# Editing a minibinder against an Actinomycetes single-stranded DNA-binding protein

Target, single-stranded DNA-binding protein from Actinomycetes (possibly one domain of it): MTATENIGVEELEAQVEGNEEVLDEGDVAADYLEELLDIADLDGDIDIEIRGGRTYISIVTDEDDVDLENLVGKDGEVLDALQELTRLAVLNATGERSRLILDIAGYRADRAEQLTKIAQDAIEGAKQSGEPVHLEPMSAYERKLVHDVIADAGLHSESEGESTRRHIVVSTLDS

Starting binder: MVSEKEREEFEKKYKKKFKEKFGKSIEEIIKDEKDPELFEFYYMALVVLRDGGLYNYKLMDKFLEVIEKVKQ

Predicted structure:
């Protein structure tokens, strides 16, 4: 066996074109979103990245005049809906549920920075007071990000409440 | 970008298309849907079309096509 171009070429072809019968969730999602953008007459570049086994799809534009803000909507409500509909399109095409994350115009990236800062402040508050800190309600995706930040800091967190009221409570590990 | 007249005309055609395909408006389907997963999908399509300002008939058809596959 050699790690030469012959073996590398076969692996590349299999991943790029040779998998005619295998649908990649990233490609399916990108094709769906490109068609959506075409139908809506919106300009946007689609970028696909796989991190930690999860597919991340970003719609961005270099043009100052393209209005992608409507696809984000108030508090990301439209973006969240588009993400779930895209996941459904992937499920229908591949037969498997997808955990893809869709971002548009950098909304989730900006929100993630904001949420990281909120989590860090809550961690400091819990350490200083010794009392649990309650955060504002946020989506399941956002709560997962905050839980990860808290866990990396060595503290405990739980989700409490229902539906739109569901929020994170940060405490020390002995709490 | 979309005038109030254009929005009203889109909503009329959109409701007509839903009624032709499903026998009900999307609002009625959402109200009556007992399957939580289908309810959520119809609601998400409504959010994108209405709240996203995407008054586009082809886009409506695209979302309904995907949702219809789940019902089968």
């Amino acid at each position: 066996m050699t790690a030469t171009e012959n073996i590398g070429v076969e692996e590349l072809e299999a991943q790029v074109e040779g998998n005619e019968e295998v649908l990649d969730e990233g490609d399916v999602a990108a094709d769906y979103l490109e068609e959506l953008l075409d139908i809506a007459d919106l300009d946007g570049d689609i970028d696909i990245e796989i991190r930690g086994g999860r597919t991340y799809i970003s719609i961005v534009t270099d043009e100052d005049d393209v209005d992608l803000e409507n696809l984000v909507g108030k508090d990301g409500e439209v973006l969240d809906a588009l993400q779930e509909l895209t996941r459904l399109a992937v499920l229908n095409a591949t037969g498997e549920r997808s955990r893809l994350i869709l971002d548009i115009a950098g909304y989730r990236a900006d929100r993630a920075e904001q949420l990281t800062k909120i989590a860090q402040d809550a961690i400091e508050g819990a350490k200083q007071s010794g009392e649990p800190v309650h955060l504002e309600p946020m989506s399941a995706y956002e709560r997962k990000l905050v839980h990860d930040v808290i866990a990396d800091a060595g503290l405990h967190s739980e989700s409490e409440g229902e539906s739109t009221r569901r929020h994170i409570v940060v405490s020390t590990l002995d709490s | 970008m979309v005038s109030e007249k254009e929005r009203e005309e889109f909503e009329k055609k959109y409701k007509k298309k839903f009624k032709e395909k499903f026998g009900k408006s999307i609002e009625e389907i959402i109200k009556d849907e007992k399957d939580p997963e289908l309810f959520e999908f119809y609601y998400m399509a409504l959010v994108v079309l209405r709240d996203g300002g995407l008054y586009n008939y082809k886009l409506m058809d695209k979302f309904l096509e995907v949702i219809e596959k789940v019902k089968q």

All structures and outcomes here are model predictions, and none has been checked by experiment.

## G52P

Computed binding goes down sharply with G52P. In the starting design, our reference, the binder's G52 sits at the end of helix 3 and only grazes the target's N70 and V78. The model cannot place the variant reliably. Proline restricts the backbone and lacks an amide hydrogen, so it may distort the turn out of the helix.

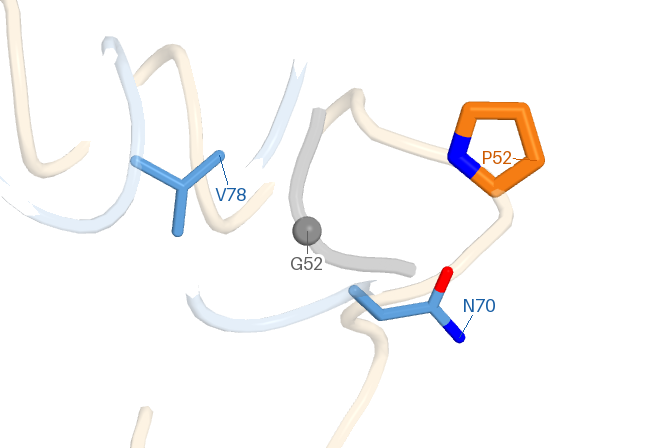
G52P overlaid on the reference pose near target N70 and V78, with the old residue gray, the new one orange and the target's residues blue. Only one of the repeated predictions is pictured each time, with dashes for its possible hydrogen bonds; the text follows the consensus of the predictions, so the two can differ.

## G52V/V70W

With G52V/V70W, the binder is less likely to bind, by the model. Valine adds a branched side chain near the target's N70 and V78, while tryptophan replaces a helix 4 valine that rests against the target's L88. Either could crowd the interface, but the pose is uncertain and the effects cannot be separated.

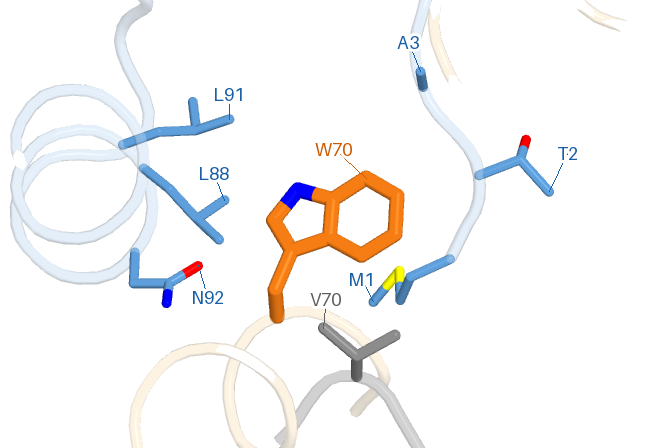
V70W with target residues including L88, L91 and N92.

## G52D

Predicted binding is greatly reduced by G52D, and no dependable pose emerges. Aspartate would put a negative charge beside the target's hydrophobic V78, where the binder's D51 already lies close to the target's E77. Since uncharged proline also fares badly, though, losing glycine may be the more basic problem.

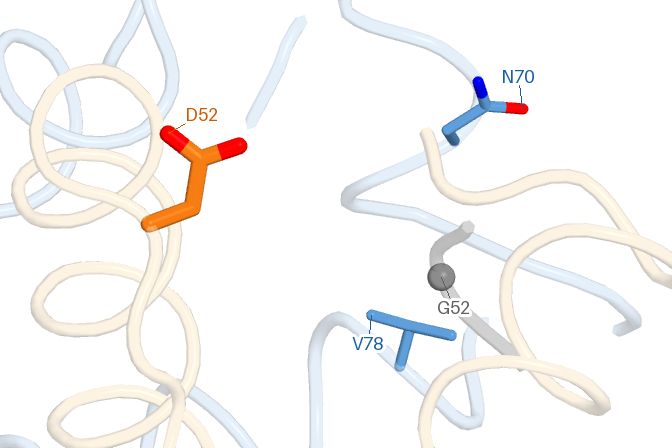
G52D laid onto the reference pose beside target N70 and V78.

## V47L

V47L lowers computed binding. The binder's V47, in helix 3, nestles against the target's V78 and A81. Leucine is also hydrophobic, but it branches farther from the backbone, a shape that may suit this spot poorly. The variant's placement is too uncertain to confirm that.

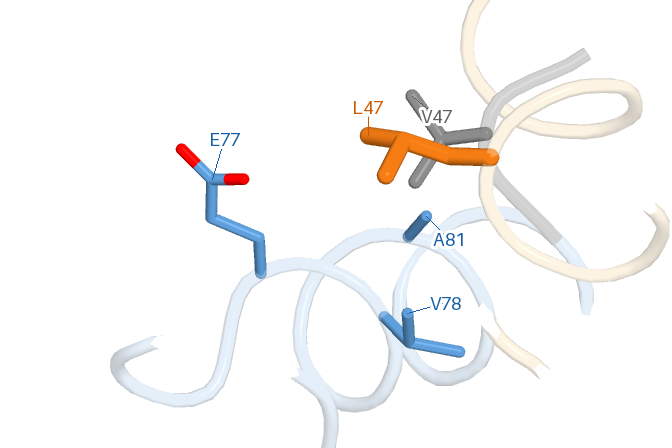
V47L near target E77, V78 and A81.

## V66L

Predicted binding is improved by V66L. In helix 4, the binder's V66 touches the target's Y32 and L88 and makes a backbone hydrogen bond to N92. Leucine preserves all of this and also reaches A89, apparently filling hydrophobic space that valine leaves open. This variant becomes the reference.

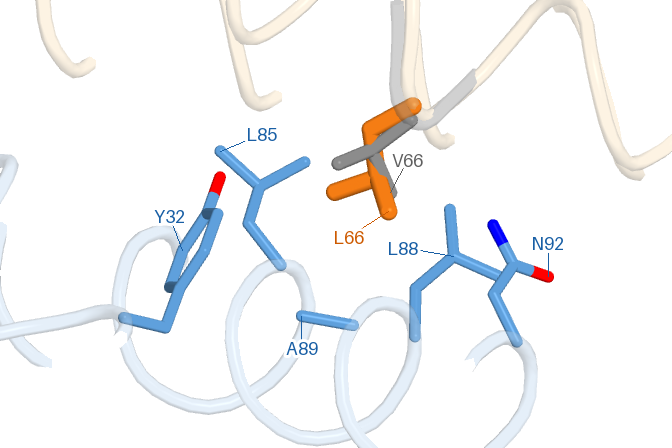
V66L among target Y32, L85, L88, A89 and N92.

## E37R/L59F

The E37R/L59F variant is much less likely to bind, by the model, and has no trustworthy pose. The binder's E37, in helix 3, forms a salt bridge with the target's R97, so arginine would turn attraction into repulsion. In helix 4, L59 lies against the target's L36, where an aromatic ring may be too bulky. Either edit could be responsible.

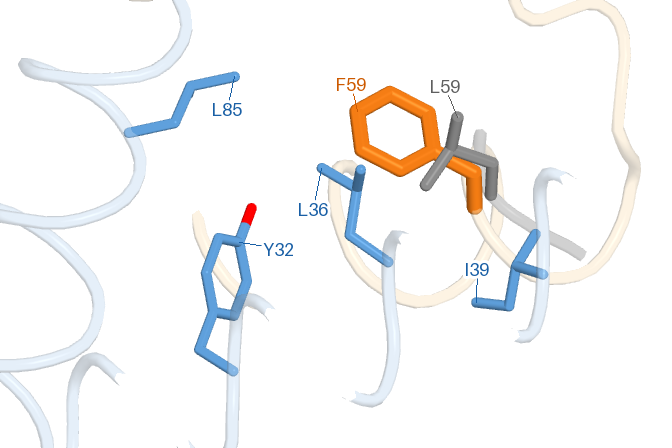
L59F with target Y32, L36, I39 and L85.

## G52N/K58M

Computed binding falls steeply for G52N/K58M. Asparagine adds a polar side chain near the target's N70 and V78, and methionine removes the charge from a helix 4 lysine that only brushes the target's I39. The model finds no convincing arrangement. The earlier results make glycine's loss a suspect, although K58M may contribute.

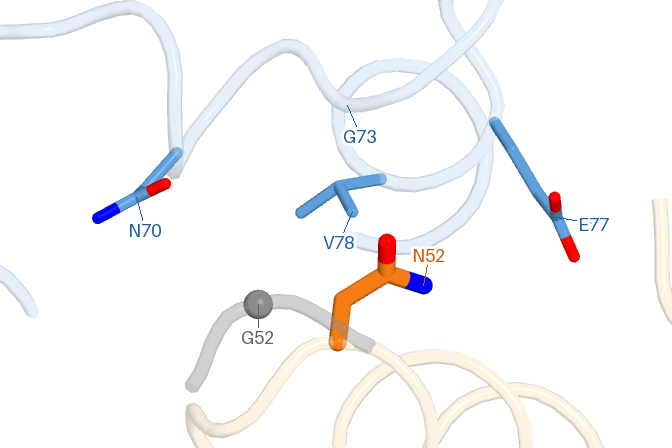
G52N near target N70, G73, E77 and V78.

## N56I

N56I causes a large drop in predicted binding. The binder's N56, in the loop between helices 3 and 4, hydrogen-bonds to the backbone of the target's I39. An isoleucine side chain cannot do that, and the variant's position on the target becomes uncertain. This suggests that the polar link helps anchor the loop, even amid hydrophobic neighbors.

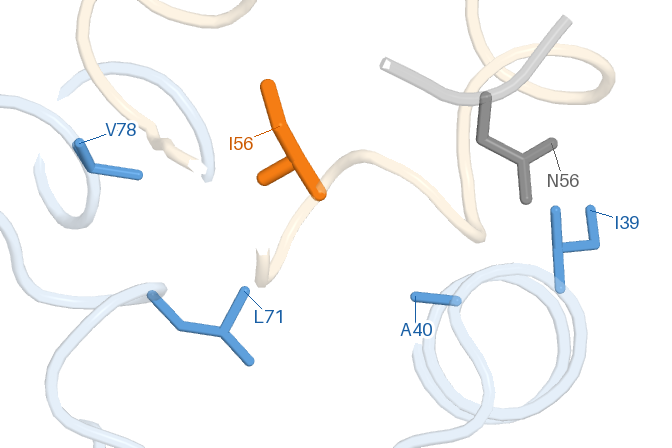
N56I overlaid on the reference pose, with target I39, A40, L71 and V78.

## L54P/L59M

By the model, L54P/L59M makes binding far less likely. Both binder leucines meet target leucines: L54 reaches from the loop to L71, and L59 leans on L36. Proline would shorten the first contact and constrain the loop, while methionine would make the second more flexible. With both edits present and no reliable pose, the cause stays open.

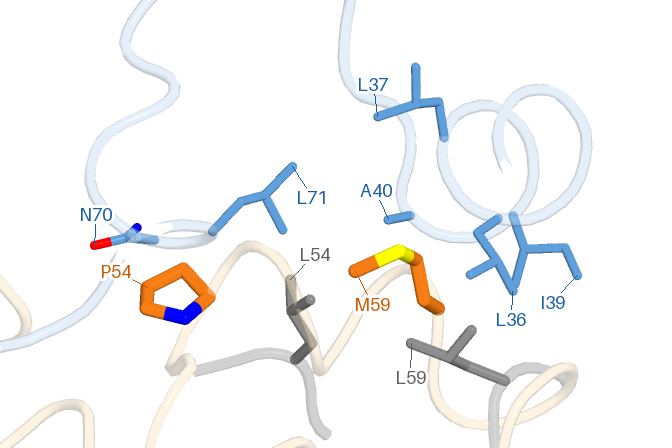
L54P/L59M laid onto the reference pose, with target residues including L36, I39 and L71.

## M1R/V48F

Predicted binding is strongly reduced with M1R/V48F, and the model settles on no clear pose. The binder's N-terminal M1 hardly meets the target's N70, whereas V48 in helix 3 sits against the target's A81 and L82. Crowding by phenylalanine seems the likelier explanation, but neither edit is tested alone.

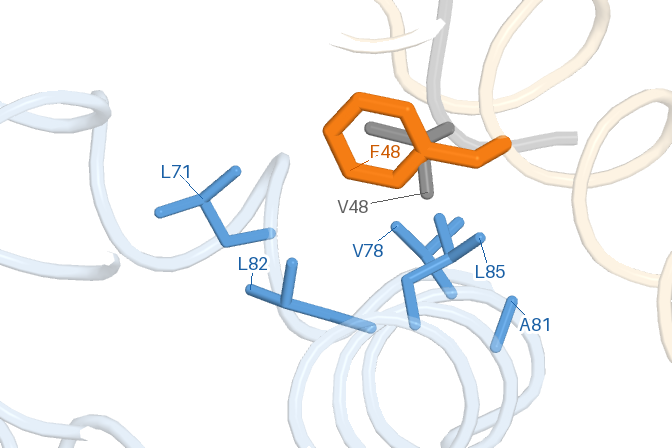
V48F among target L71, V78, A81, L82 and L85.

## L66Y

Computed binding goes far down with L66Y. The binder's L66 fits among the target's Y32, L88 and A89, but the tyrosine variant cannot be placed with confidence. The room that accommodates the step from valine to leucine may not extend to a rigid ring with a polar hydroxyl.

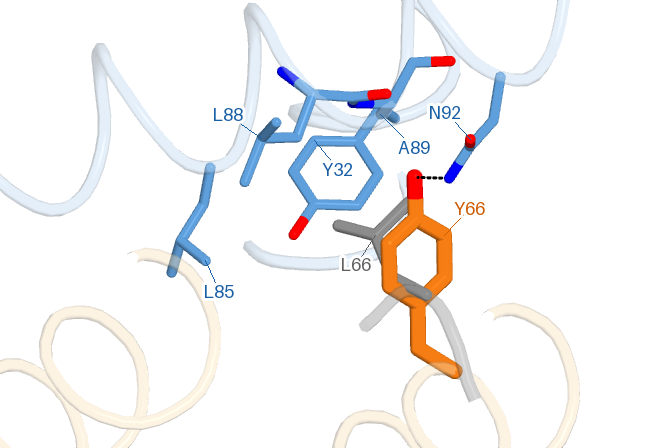
L66Y with target Y32, L85, L88, A89 and N92.

## L54R

L54R leaves the binder much less likely to bind, according to the model. It replaces the loop leucine that touches the target's L71 with a long, charged side chain, and the pose becomes unreliable. Acidic target residues are nearby, yet this position seems to need hydrophobic contact more than a complementary charge.

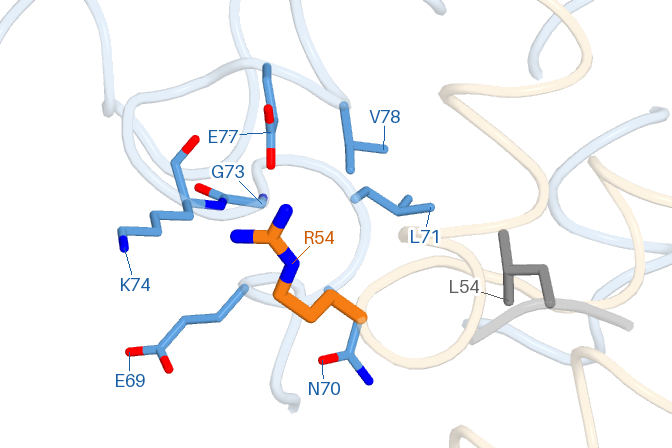
L54R overlaid on the reference pose, near target residues including E69, L71, K74 and E77.

## M1S/V70A

Computed binding goes up substantially with M1S/V70A. Serine gives up the faint contact between the binder's M1 and the target's N70, while alanine at binder position 70 still touches the target's L88. These contacts do not explain the gain. Alanine favors helices more than valine and might ease the fit, but neither edit can be credited alone. The pair is carried forward with V66L as the new reference.

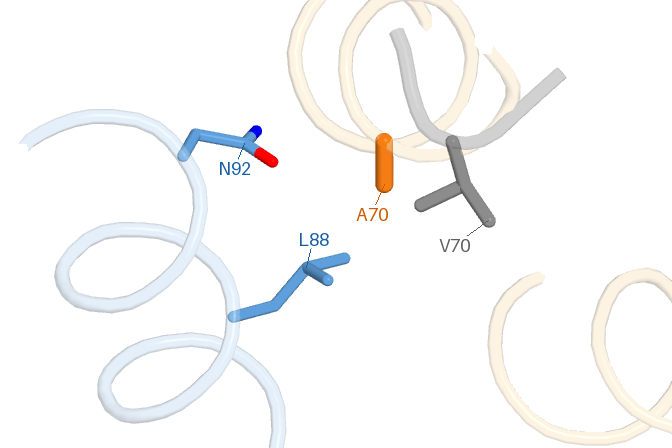
V70A beside target L88 and N92.

## V47I

Predicted binding is essentially unchanged by V47I. Isoleucine meets the same target residues as valine, V78 and A81. Both side chains branch right next to the backbone, unlike leucine, which hints that shape matters more here than an extra carbon. The reference keeps V47.

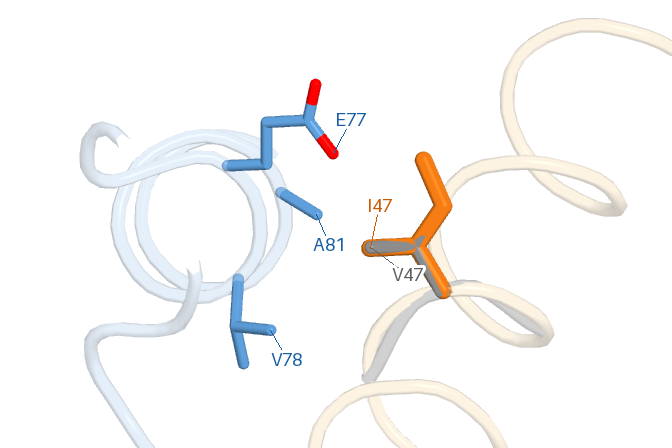
V47I near target E77, V78 and A81.

## G52F/K58L

For G52F/K58L, predicted binding is heavily reduced. Phenylalanine reaches the target's A40, N70 and L71, but leucine fails to keep K58's contact with the target's I39. Elsewhere, the binder's L54 leaves L71, N56 loses its hydrogen bond to I39, and K62 no longer lies against E35. A salt bridge from the binder's E37 to R97, absent in the current reference, returns. The new contacts seem a poor trade for the loop's hold, though the edits' shares are unknown.

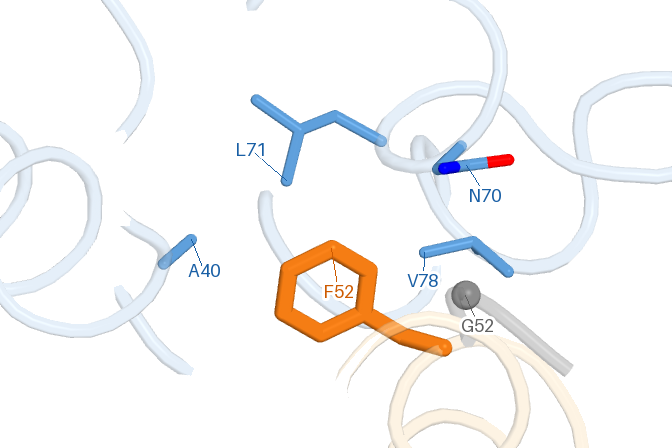
G52F with target A40, N70, L71 and V78.

## G52L

G52L reduces computed binding. The new leucine touches the target's L71, while the binder's L54 loses that same contact. The binder also gains the E37 salt bridge to R97 and a contact from D51 to V78, without making up the difference. A side chain at position 52 appears to displace a useful neighbor, so the reference keeps its glycine.

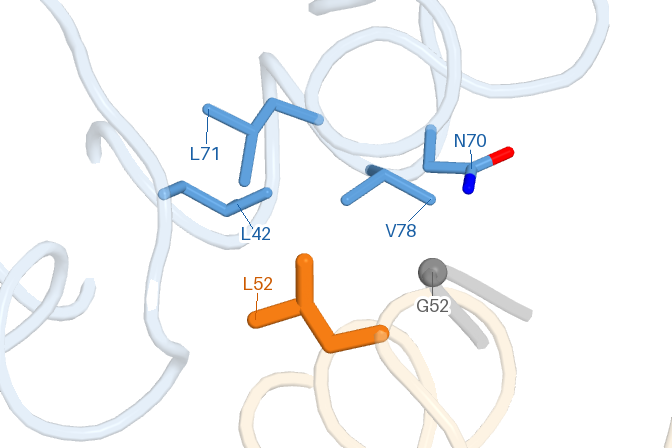
G52L among target L42, N70, L71 and V78.

## The final design

The best design is M1S/V66L/V70A. Its predicted binding is far better than the starting binder's, and the model is confident in its interface.

Final binder: SVSEKEREEFEKKYKKKFKEKFGKSIEEIIKDEKDPELFEFYYMALVVLRDGGLYNYKLMDKFLELIEKAKQ

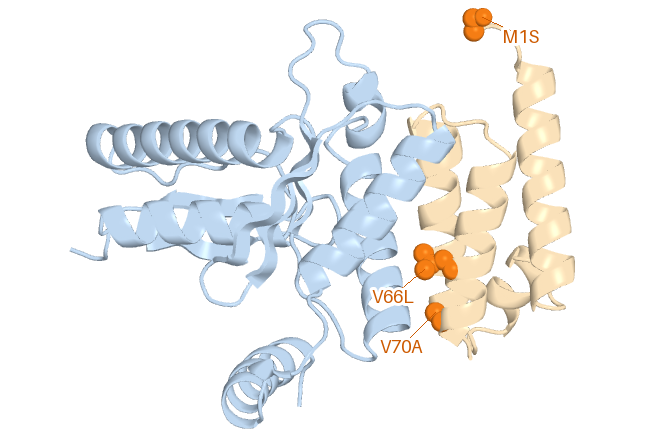
The final complex, with the target pale blue, the binder pale orange and the side chains that differ from the start as orange spheres.

## What this target wants

The predictions favor a binder that covers the target's hydrophobic helical surface with well-fitted nonpolar side chains. From binder helix 3, F41 meets L88, M44 meets A81, E84 and L85, V47 meets V78 and A81, and V48 meets A81 and L82. From helix 4, L59 covers L36 and I39, and F63 covers L36 and L85. F41, M44 and F63 are never edited, so their importance is inferred from contacts alone.

Position 66 does best with leucine, which in the final model touches the target's Y32, L85, L88 and A89 and keeps the backbone hydrogen bond to N92. Position 47 accepts valine or isoleucine. Alanine suffices at 70, with its predicted benefit seen only alongside S1.

Around the binder's loop, the model favors glycine at 52, leucine at 54 against the target's L71, and asparagine at 56 for the hydrogen bond to I39's backbone. Nearby, the binder's K58 touches I39 and K62 forms a salt bridge with the target's E35. The E37 salt bridge appears dispensable, since the final design lacks it.

The predictions argue against replacing G52, putting arginine at 54 or isoleucine at 56, and using leucine at 47 or tyrosine at 66. Aromatic rings at 48, 59 and 70 also look risky, though each appears only in a paired edit. Added bulk is favored only where there seems to be room for it without displacing existing contacts.